Target, an anti-sigma factor antagonist: MTIESKKDKDKLTLTVTGRIDSSTAPRFEKTLQESYDGITQLVFDFQKLEYISSAGLRVLLSAQKKMNQQGSMKIVNVGEAIMEIFVLTGFTSILNIG

Starting binder, a nanobody (VHH): QWQLVESGGGLVQAGGSLRLSCTASGFTFSIYDMGWYRQTAGNEREWVAFINNGRESYYADSVKGRFTISRDNAKNTVYLQMNSLKPEDTAVYYCAAIKLLYDDYSFDLRYYWGQGTPVTVSS

A model of the two together, with the target as the first chain:
């Protein structure tokens, strides 16, 4: 799993490549925790994301709750495999997928 | 006890249309996300279409532009309108209800599945 970040003032875009699973979710969460300061628009680009586990979904839930306090969060470029996971888990009701 | 009952399946020629219905009871339909899945013999279930409780709809690539999902919360019913049917659409179609339960620290899922309604598309 790799994470590329692009920051423009208060907007942060994180492009995640590979898999967010139980082995990589802690590093995904740590990257987020270190990135929230000064950010009011958080964008996940999932174009290169191949898989997300329940551990990764928990991190997304925490990120959504954090961004509800300080701005907004959006997920873009969601492929069919990841969309199926969001559908199966009911996360389309709490995430802004665009 | 909870129940999901699918109807509207049958035999149709390629290019034809069918409308599937799924009626729910025994749970609060309006707070559940609803979906349609399909399965052919010897294969895993494949998601087809999904509509959340906020009425946003999502489709598998194989059915986009041909299928439409909708819901009527007053009737506890979700629909799948299937147009321009192809032989590849032949499957048993299942209705599903999904509720994400969560708090600040964790989440859990509740699922209900129907028994399925067969659809056959002849060439």
């Amino acid at each position: 799993m790799t994470i590329e970040s692009k920051k423009d003032k208060d907007k942060l875009t994180l492009t995640v490549t590979g898999r967010i699973d139980s082995s990589t979710a802690p590093r995904f969460e740590k990257t987020l925790q270190e990135s929230y300061d000064g950010i009011t628009q958080l964008v996940f680009d999932f174009q290169k994301l191949e898989y997300i586990s329940s551990a990764g979904l928990r991190v997304l839930l925490s990120a959504q709750k954090k961004m509800n306090q300080q701005g907004s969060m959006k997920i873009v470029n969601v492929g069919e495999a990841i969309m199926e996971i969001f559908v199966l888990t009911g996360f389309t009701s709490i995430l802004n997928i665009g | 006890q909870w129940q999901l009952v699918e109807s509207g399946g049958g035999l149709v020629q390629a290019g034809g249309s069918l409308r599937l219905s799924c009626t729910a009871s025994g749970f609060t339909f309006s707070i559940y996300d609803m979906g349609w899945y399909r399965q052919t013999a010897g294969n895993e279930r494949e998601w087809v279409a999904f509509i959340n409780n906020g009425r946003e709809s999502y489709y598998a690539d194989s059915v986009k532009g041909r299928f439409t999902i909708s819901r009527d919360n007053a009737k506890n019913t979700v629909y799948l309108q299937m147009n321009s049917l192809k032989p590849e659409d032949t499957a048993v179609y299942y209705c599903a209800a999904i509720k994400l339960l969560y708090d600040d620290y964790s989440f859990d899922l509740r699922y209900y599945w129907g028994q399925g309604t067969p659809v056959t598309v002849s060439s």

The site was largely helical. Binder CDR2 and nearby framework residues met the target between Glu80 and Ser93, while CDR3 reached from target Leu88 and Phe91 across to Leu61 and Lys65. Residues are numbered sequentially along each chain, not by an antibody scheme. Every structure and effect on binding described here was computed, not measured.

The first mutant combined N53V, Y58N and D104S and scored far below the starting design. Binder Tyr58 had rested on target Met83, Val87 and Thr92, binder Asp104 had formed a salt bridge with target Lys65, and binder Asn53 had grazed target Ser93. The mutant could not be placed reliably, and no single replacement could be blamed.

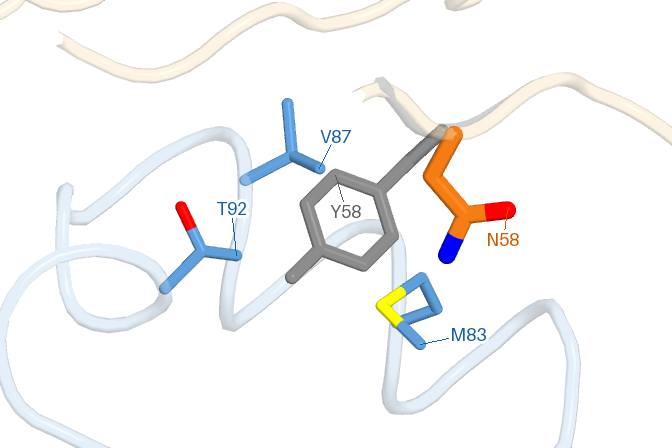
Y58N is overlaid on the earlier pose, with the old side chain gray, the new one orange, and target Met83, Val87 and Thr92 blue. Only one of the repeated predictions is pictured each time, with dashes for its possible hydrogen bonds; the text goes by what most predictions agree on, which may be fewer bonds.

With F50V, N52F and Y102R, predicted affinity fell sharply. Binder Phe50 had covered target Val87, binder Asn52 had hydrogen-bonded to the target's Thr92 backbone, and binder Tyr102 had contacted target Leu61, Lys65 and Ile94. No dependable complex emerged, but phenylalanine's inability to form that side-chain bond may have contributed.

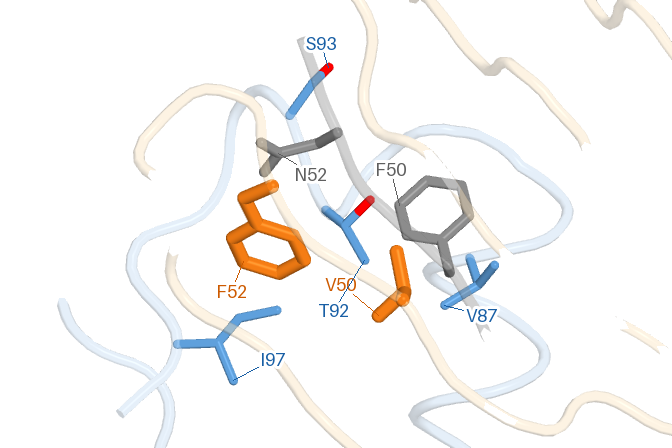
N52F and F50V are shown with target Val87, Thr92, Ser93 and Ile97.

I98H gave a poorer predicted binder, with an uncertain pose. Ile98 of CDR3 had lain against target Leu88, and a polar ring probably suited this nonpolar neighbor less well.

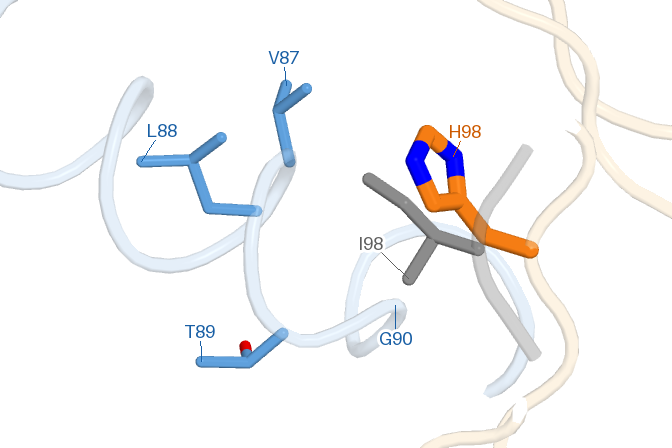
I98H is shown with target Val87, Leu88, Thr89 and Gly90.

G54K was predicted to stabilize the complex. Gly54 of CDR2 had made no persistent contact, whereas lysine lay along target Ser93 and hydrogen-bonded to its backbone. The long side chain, tipped with a hydrogen-bond donor, probably supplied reach that glycine lacked. This mutant became the best design so far.

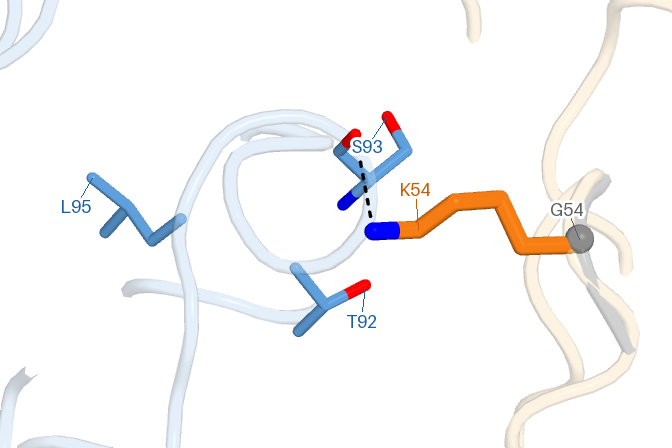
G54K is shown with target Thr92, Ser93 and Leu95.

Adding N53I left predicted affinity essentially unchanged. Both side chains only brushed target Ser93, and although binder Asp33 regained a hydrogen bond to that serine, the replacement was not kept.

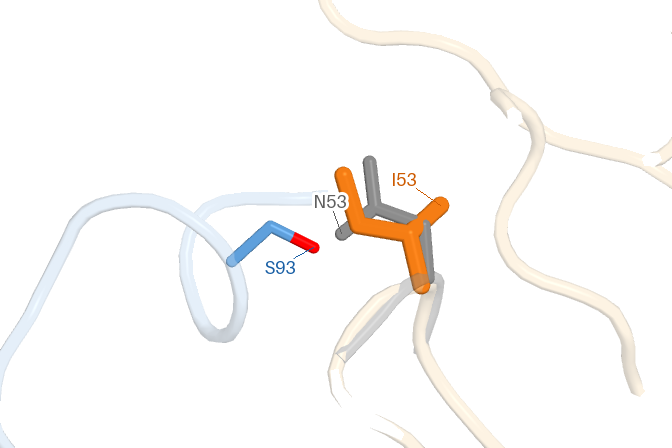
N53I is shown beside target Ser93.

L109E scored far below the best design so far. Leu109 of CDR3 had packed against target Thr89. The mutant's position was unresolved, but the cost of removing water from a carboxylate without a compensating charge is a plausible explanation.

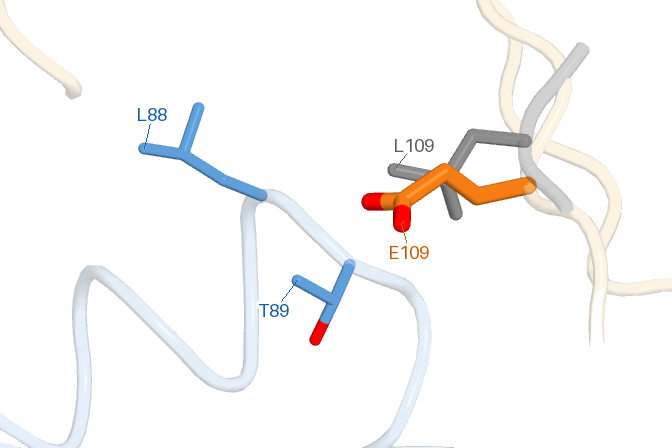
L109E is shown with target Leu88 and Thr89.

Y102F scored level with the best design so far and was set aside. In that design, binder Tyr102 contacted target Leu61 and Ile94; phenylalanine preserved these contacts and also touched target Lys65. The hydroxyl therefore appeared dispensable.

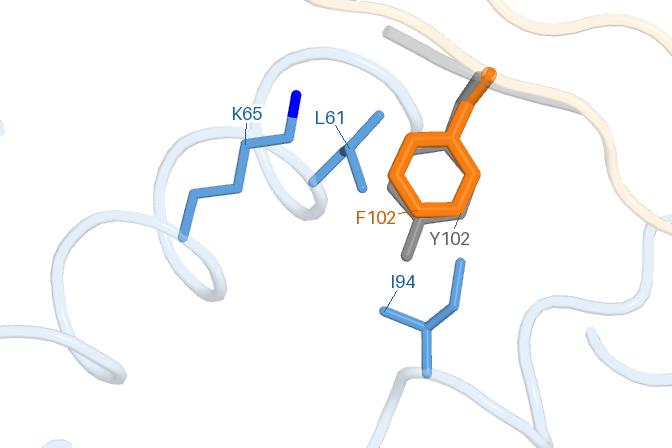
Y102F is shown with target Leu61, Lys65 and Ile94.

Together, Y58Q, I98V and L100Y were predicted to destabilize the complex greatly. Binder Leu100 had nestled against target Gly90, Phe91 and Ile94, and binder Tyr58 and Ile98 had also supplied packing. Altering size or polarity at all these positions may have spoiled the fit, though no trustworthy pose showed how.

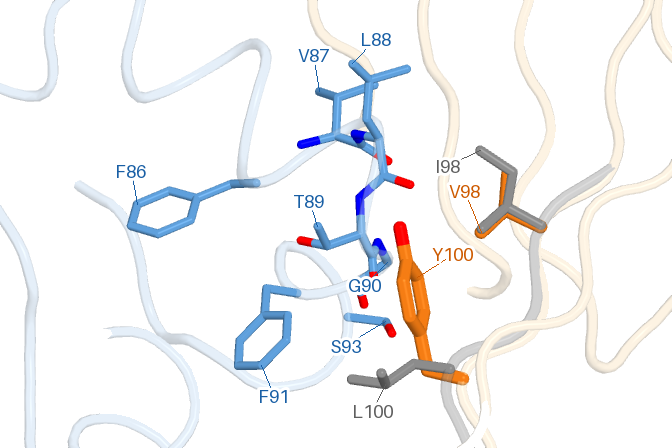
L100Y and I98V are overlaid on the earlier pose near target Val87, Leu88, Gly90 and Phe91.

The mutant carrying F50Y, Y58F and L100F was a much poorer predicted binder. It added a hydroxyl to the ring facing target Val87, removed one from the ring on target Met83, and enlarged the residue beside target Gly90. Its binding geometry was unclear, but even seemingly conservative replacements proved costly in combination.

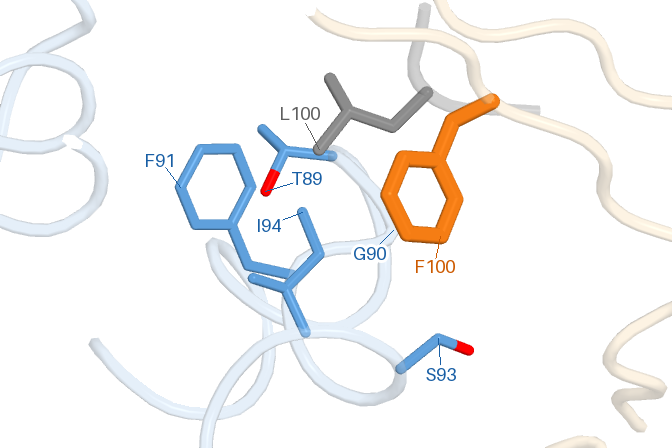
L100F is shown with target Thr89, Gly90, Phe91, Ser93 and Ile94.

Predicted affinity rose with F50L. Binder Phe50 had packed only against target Val87, whereas leucine also reached target Thr92. The smaller, more flexible side chain probably fitted this surface better, even though binder Ile98 loosened its contact with target Leu88. F50L joined G54K in the best design so far.

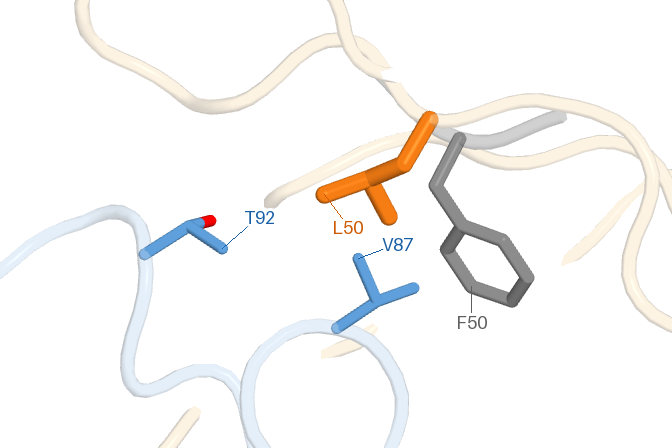
F50L is shown with target Val87 and Thr92.

Combining L50F, N52T and Y111E made predicted affinity fall steeply. The restored binder Phe50 no longer reached target Thr92. Binder Asn52 had been hydrogen-bonding to the backbone and side chain of that threonine, but Thr52 merely rested against it. Binder Tyr111 had bonded to the target's Leu88 backbone, whereas Glu111 found no lasting partner. Binder Lys54 also lost its packing on target Ser93, so the damage was probably shared.

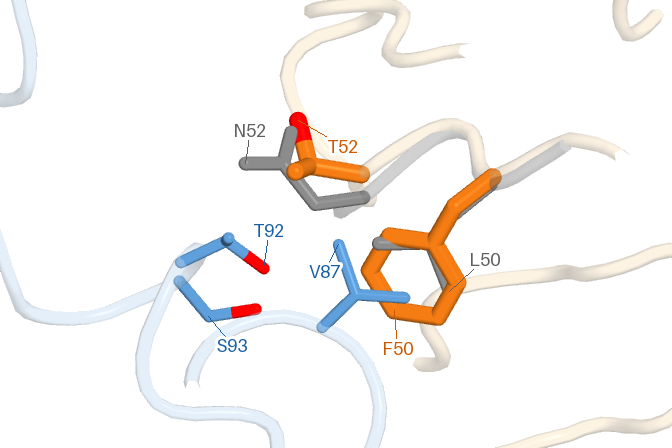
N52T and L50F are shown with target Val87, Thr92 and Ser93.

A mutant with L50W, L100Y and Y111L scored far below the best design so far and lacked a credible pose. Large rings in place of the binder's leucines may have crowded target Val87 and Gly90, and binder Leu111 had no hydroxyl to offer the target's Leu88 backbone.

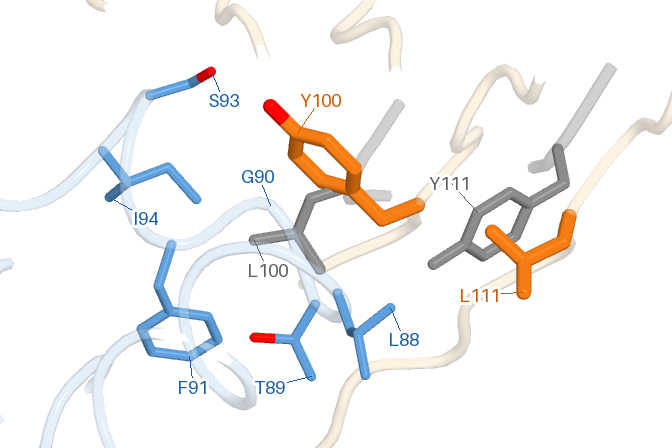
L100Y and Y111L are shown with target Leu88, Gly90, Phe91 and Ile94.

N53I, now made alongside binder Leu50, again had no appreciable effect on predicted affinity and was not retained. Isoleucine packed more fully against target Ser93 than asparagine had, binder Asp33 bonded to that serine, and binder Lys54 bonded to the target's Leu95 backbone. These added contacts did not explain the neutral result.

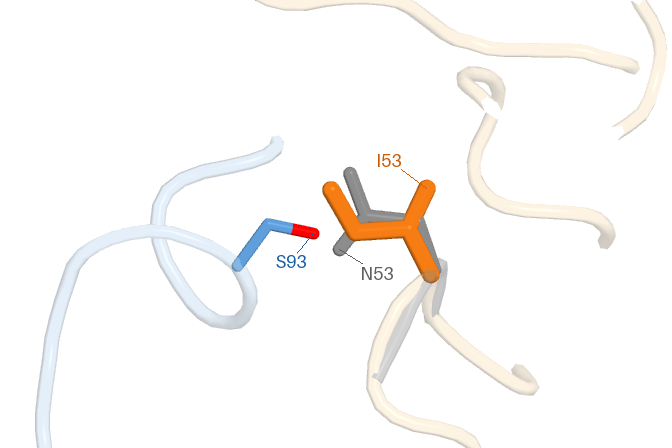
N53I is shown next to target Ser93.

The combination of I31D, N53I and Y102I scored above the best design so far and replaced it. Position 31 of CDR1 made no steady contact before or after. Binder Ile53 packed against target Ser93, and binder Ile102 touched target Leu61 and Ile94, where tyrosine had by then touched only Leu61. Elsewhere, binder Asp33 bonded to target Ser93, binder Tyr105 met target Ser62, and binder Asp104 exchanged its salt bridge to target Lys65 for a backbone hydrogen bond. An aliphatic residue at 102 plausibly suited its aliphatic neighbors, but that replacement was not tested alone.

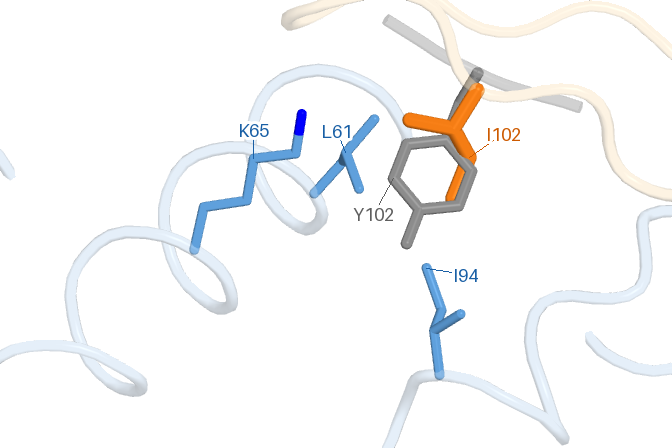
Y102I is shown with target Leu61, Lys65 and Ile94.

N52D, I98F and S106D together produced a far poorer predicted binder. Locally, the contacts looked favorable: binder Asp52 kept a hydrogen bond to target Thr92, binder Phe98 turned glancing contacts with target Leu88 and Gly90 into packing, and binder Asp106 formed a salt bridge with target Arg58. However, binder Asp61 lost its backbone hydrogen bond to target Glu80, and binder Leu100 no longer packed against target Gly90. These losses, or the cost of partly burying new charges, may have outweighed the gains.

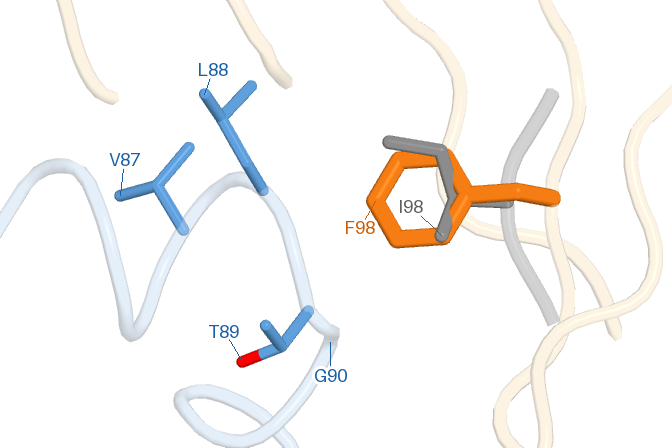
I98F is shown with target Val87, Leu88, Thr89 and Gly90.

Y58S was predicted to destabilize the complex severely. Binder Tyr58 had spanned target Met83 and Thr92, and with serine there no convincing arrangement was found. Serine retains a hydroxyl but lacks the ring, suggesting that tyrosine's reach and packing surface mattered.

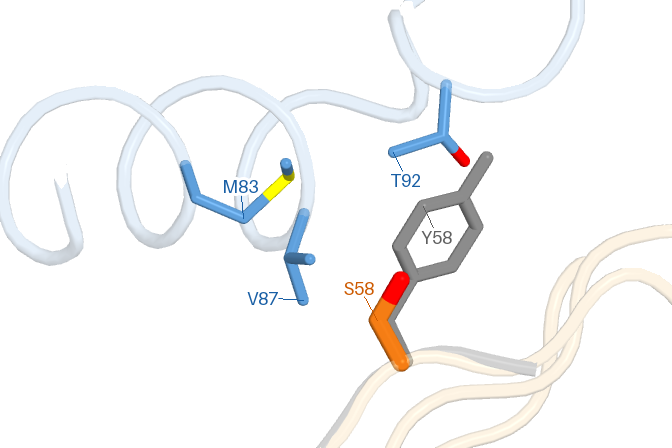
Y58S is overlaid on the earlier pose near target Met83, Val87 and Thr92.

With N52T, D104I and Y105Q, predicted affinity fell far. The original binder residues had, respectively, bonded to target Thr92, made a backbone hydrogen bond with target Lys65, and leaned on target Ser62. The modelled complex was too uncertain to show which interactions survived.

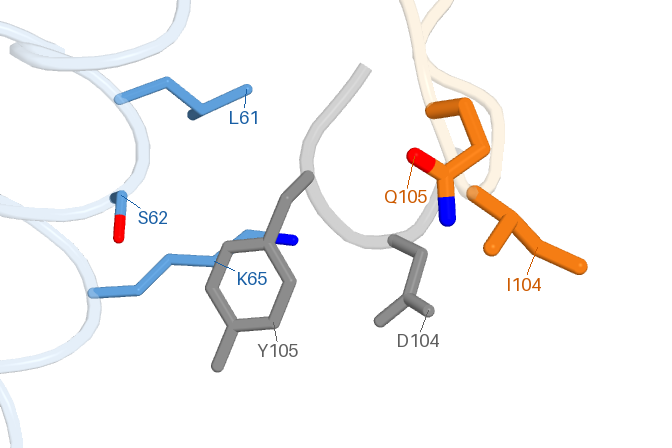
Y105Q and D104I are overlaid on the earlier pose near target Leu61, Ser62 and Lys65.

The best design overall carried I31D, F50L, N53I, G54K and Y102I. It scored far above the starting design, and its interface was predicted with moderate confidence.

Final binder: QWQLVESGGGLVQAGGSLRLSCTASGFTFSDYDMGWYRQTAGNEREWVALINIKRESYYADSVKGRFTISRDNAKNTVYLQMNSLKPEDTAVYYCAAIKLLIDDYSFDLRYYWGQGTPVTVSS

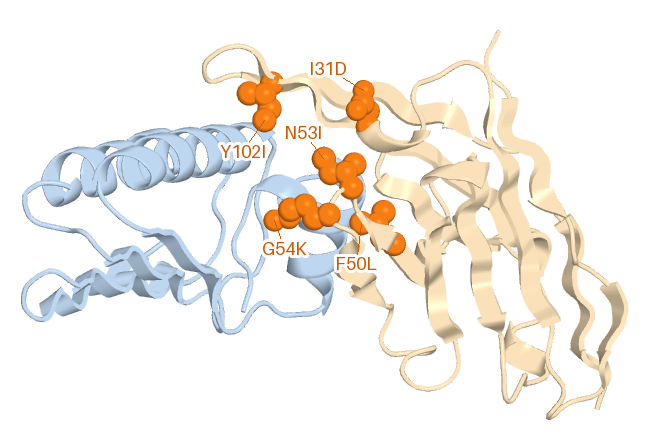
The final complex is shown with the target pale blue, the binder pale orange, and side chains that differ from the start as orange spheres.

The predictions favored a binder that covered the target's nonpolar surface and made hydrogen bonds around it. In CDR2, this meant leucine rather than phenylalanine at 50 against target Val87, lysine at 54 reaching the target's Ser93 backbone, and tyrosine at 58 over target Met83 and Thr92. In CDR3, they favored Ile98 over histidine and Leu109 over glutamate, while position 102 accepted aromatic or aliphatic packing against target Leu61. Binder position 53 accepted asparagine or isoleucine.

Binder Asn52 and Tyr111 supplied hydrogen bonds and Leu100 supplied packing; all appeared worth keeping, although they were changed only in combinations. Binder Tyr37, Trp47 and Phe107 added aromatic contacts that were never varied. The predictions argued against shrinking binder Tyr58, placing polar or charged side chains at its positions 98 and 109, and, less certainly, introducing large rings at 100. Added contacts alone, even a salt bridge, did not ensure higher predicted affinity.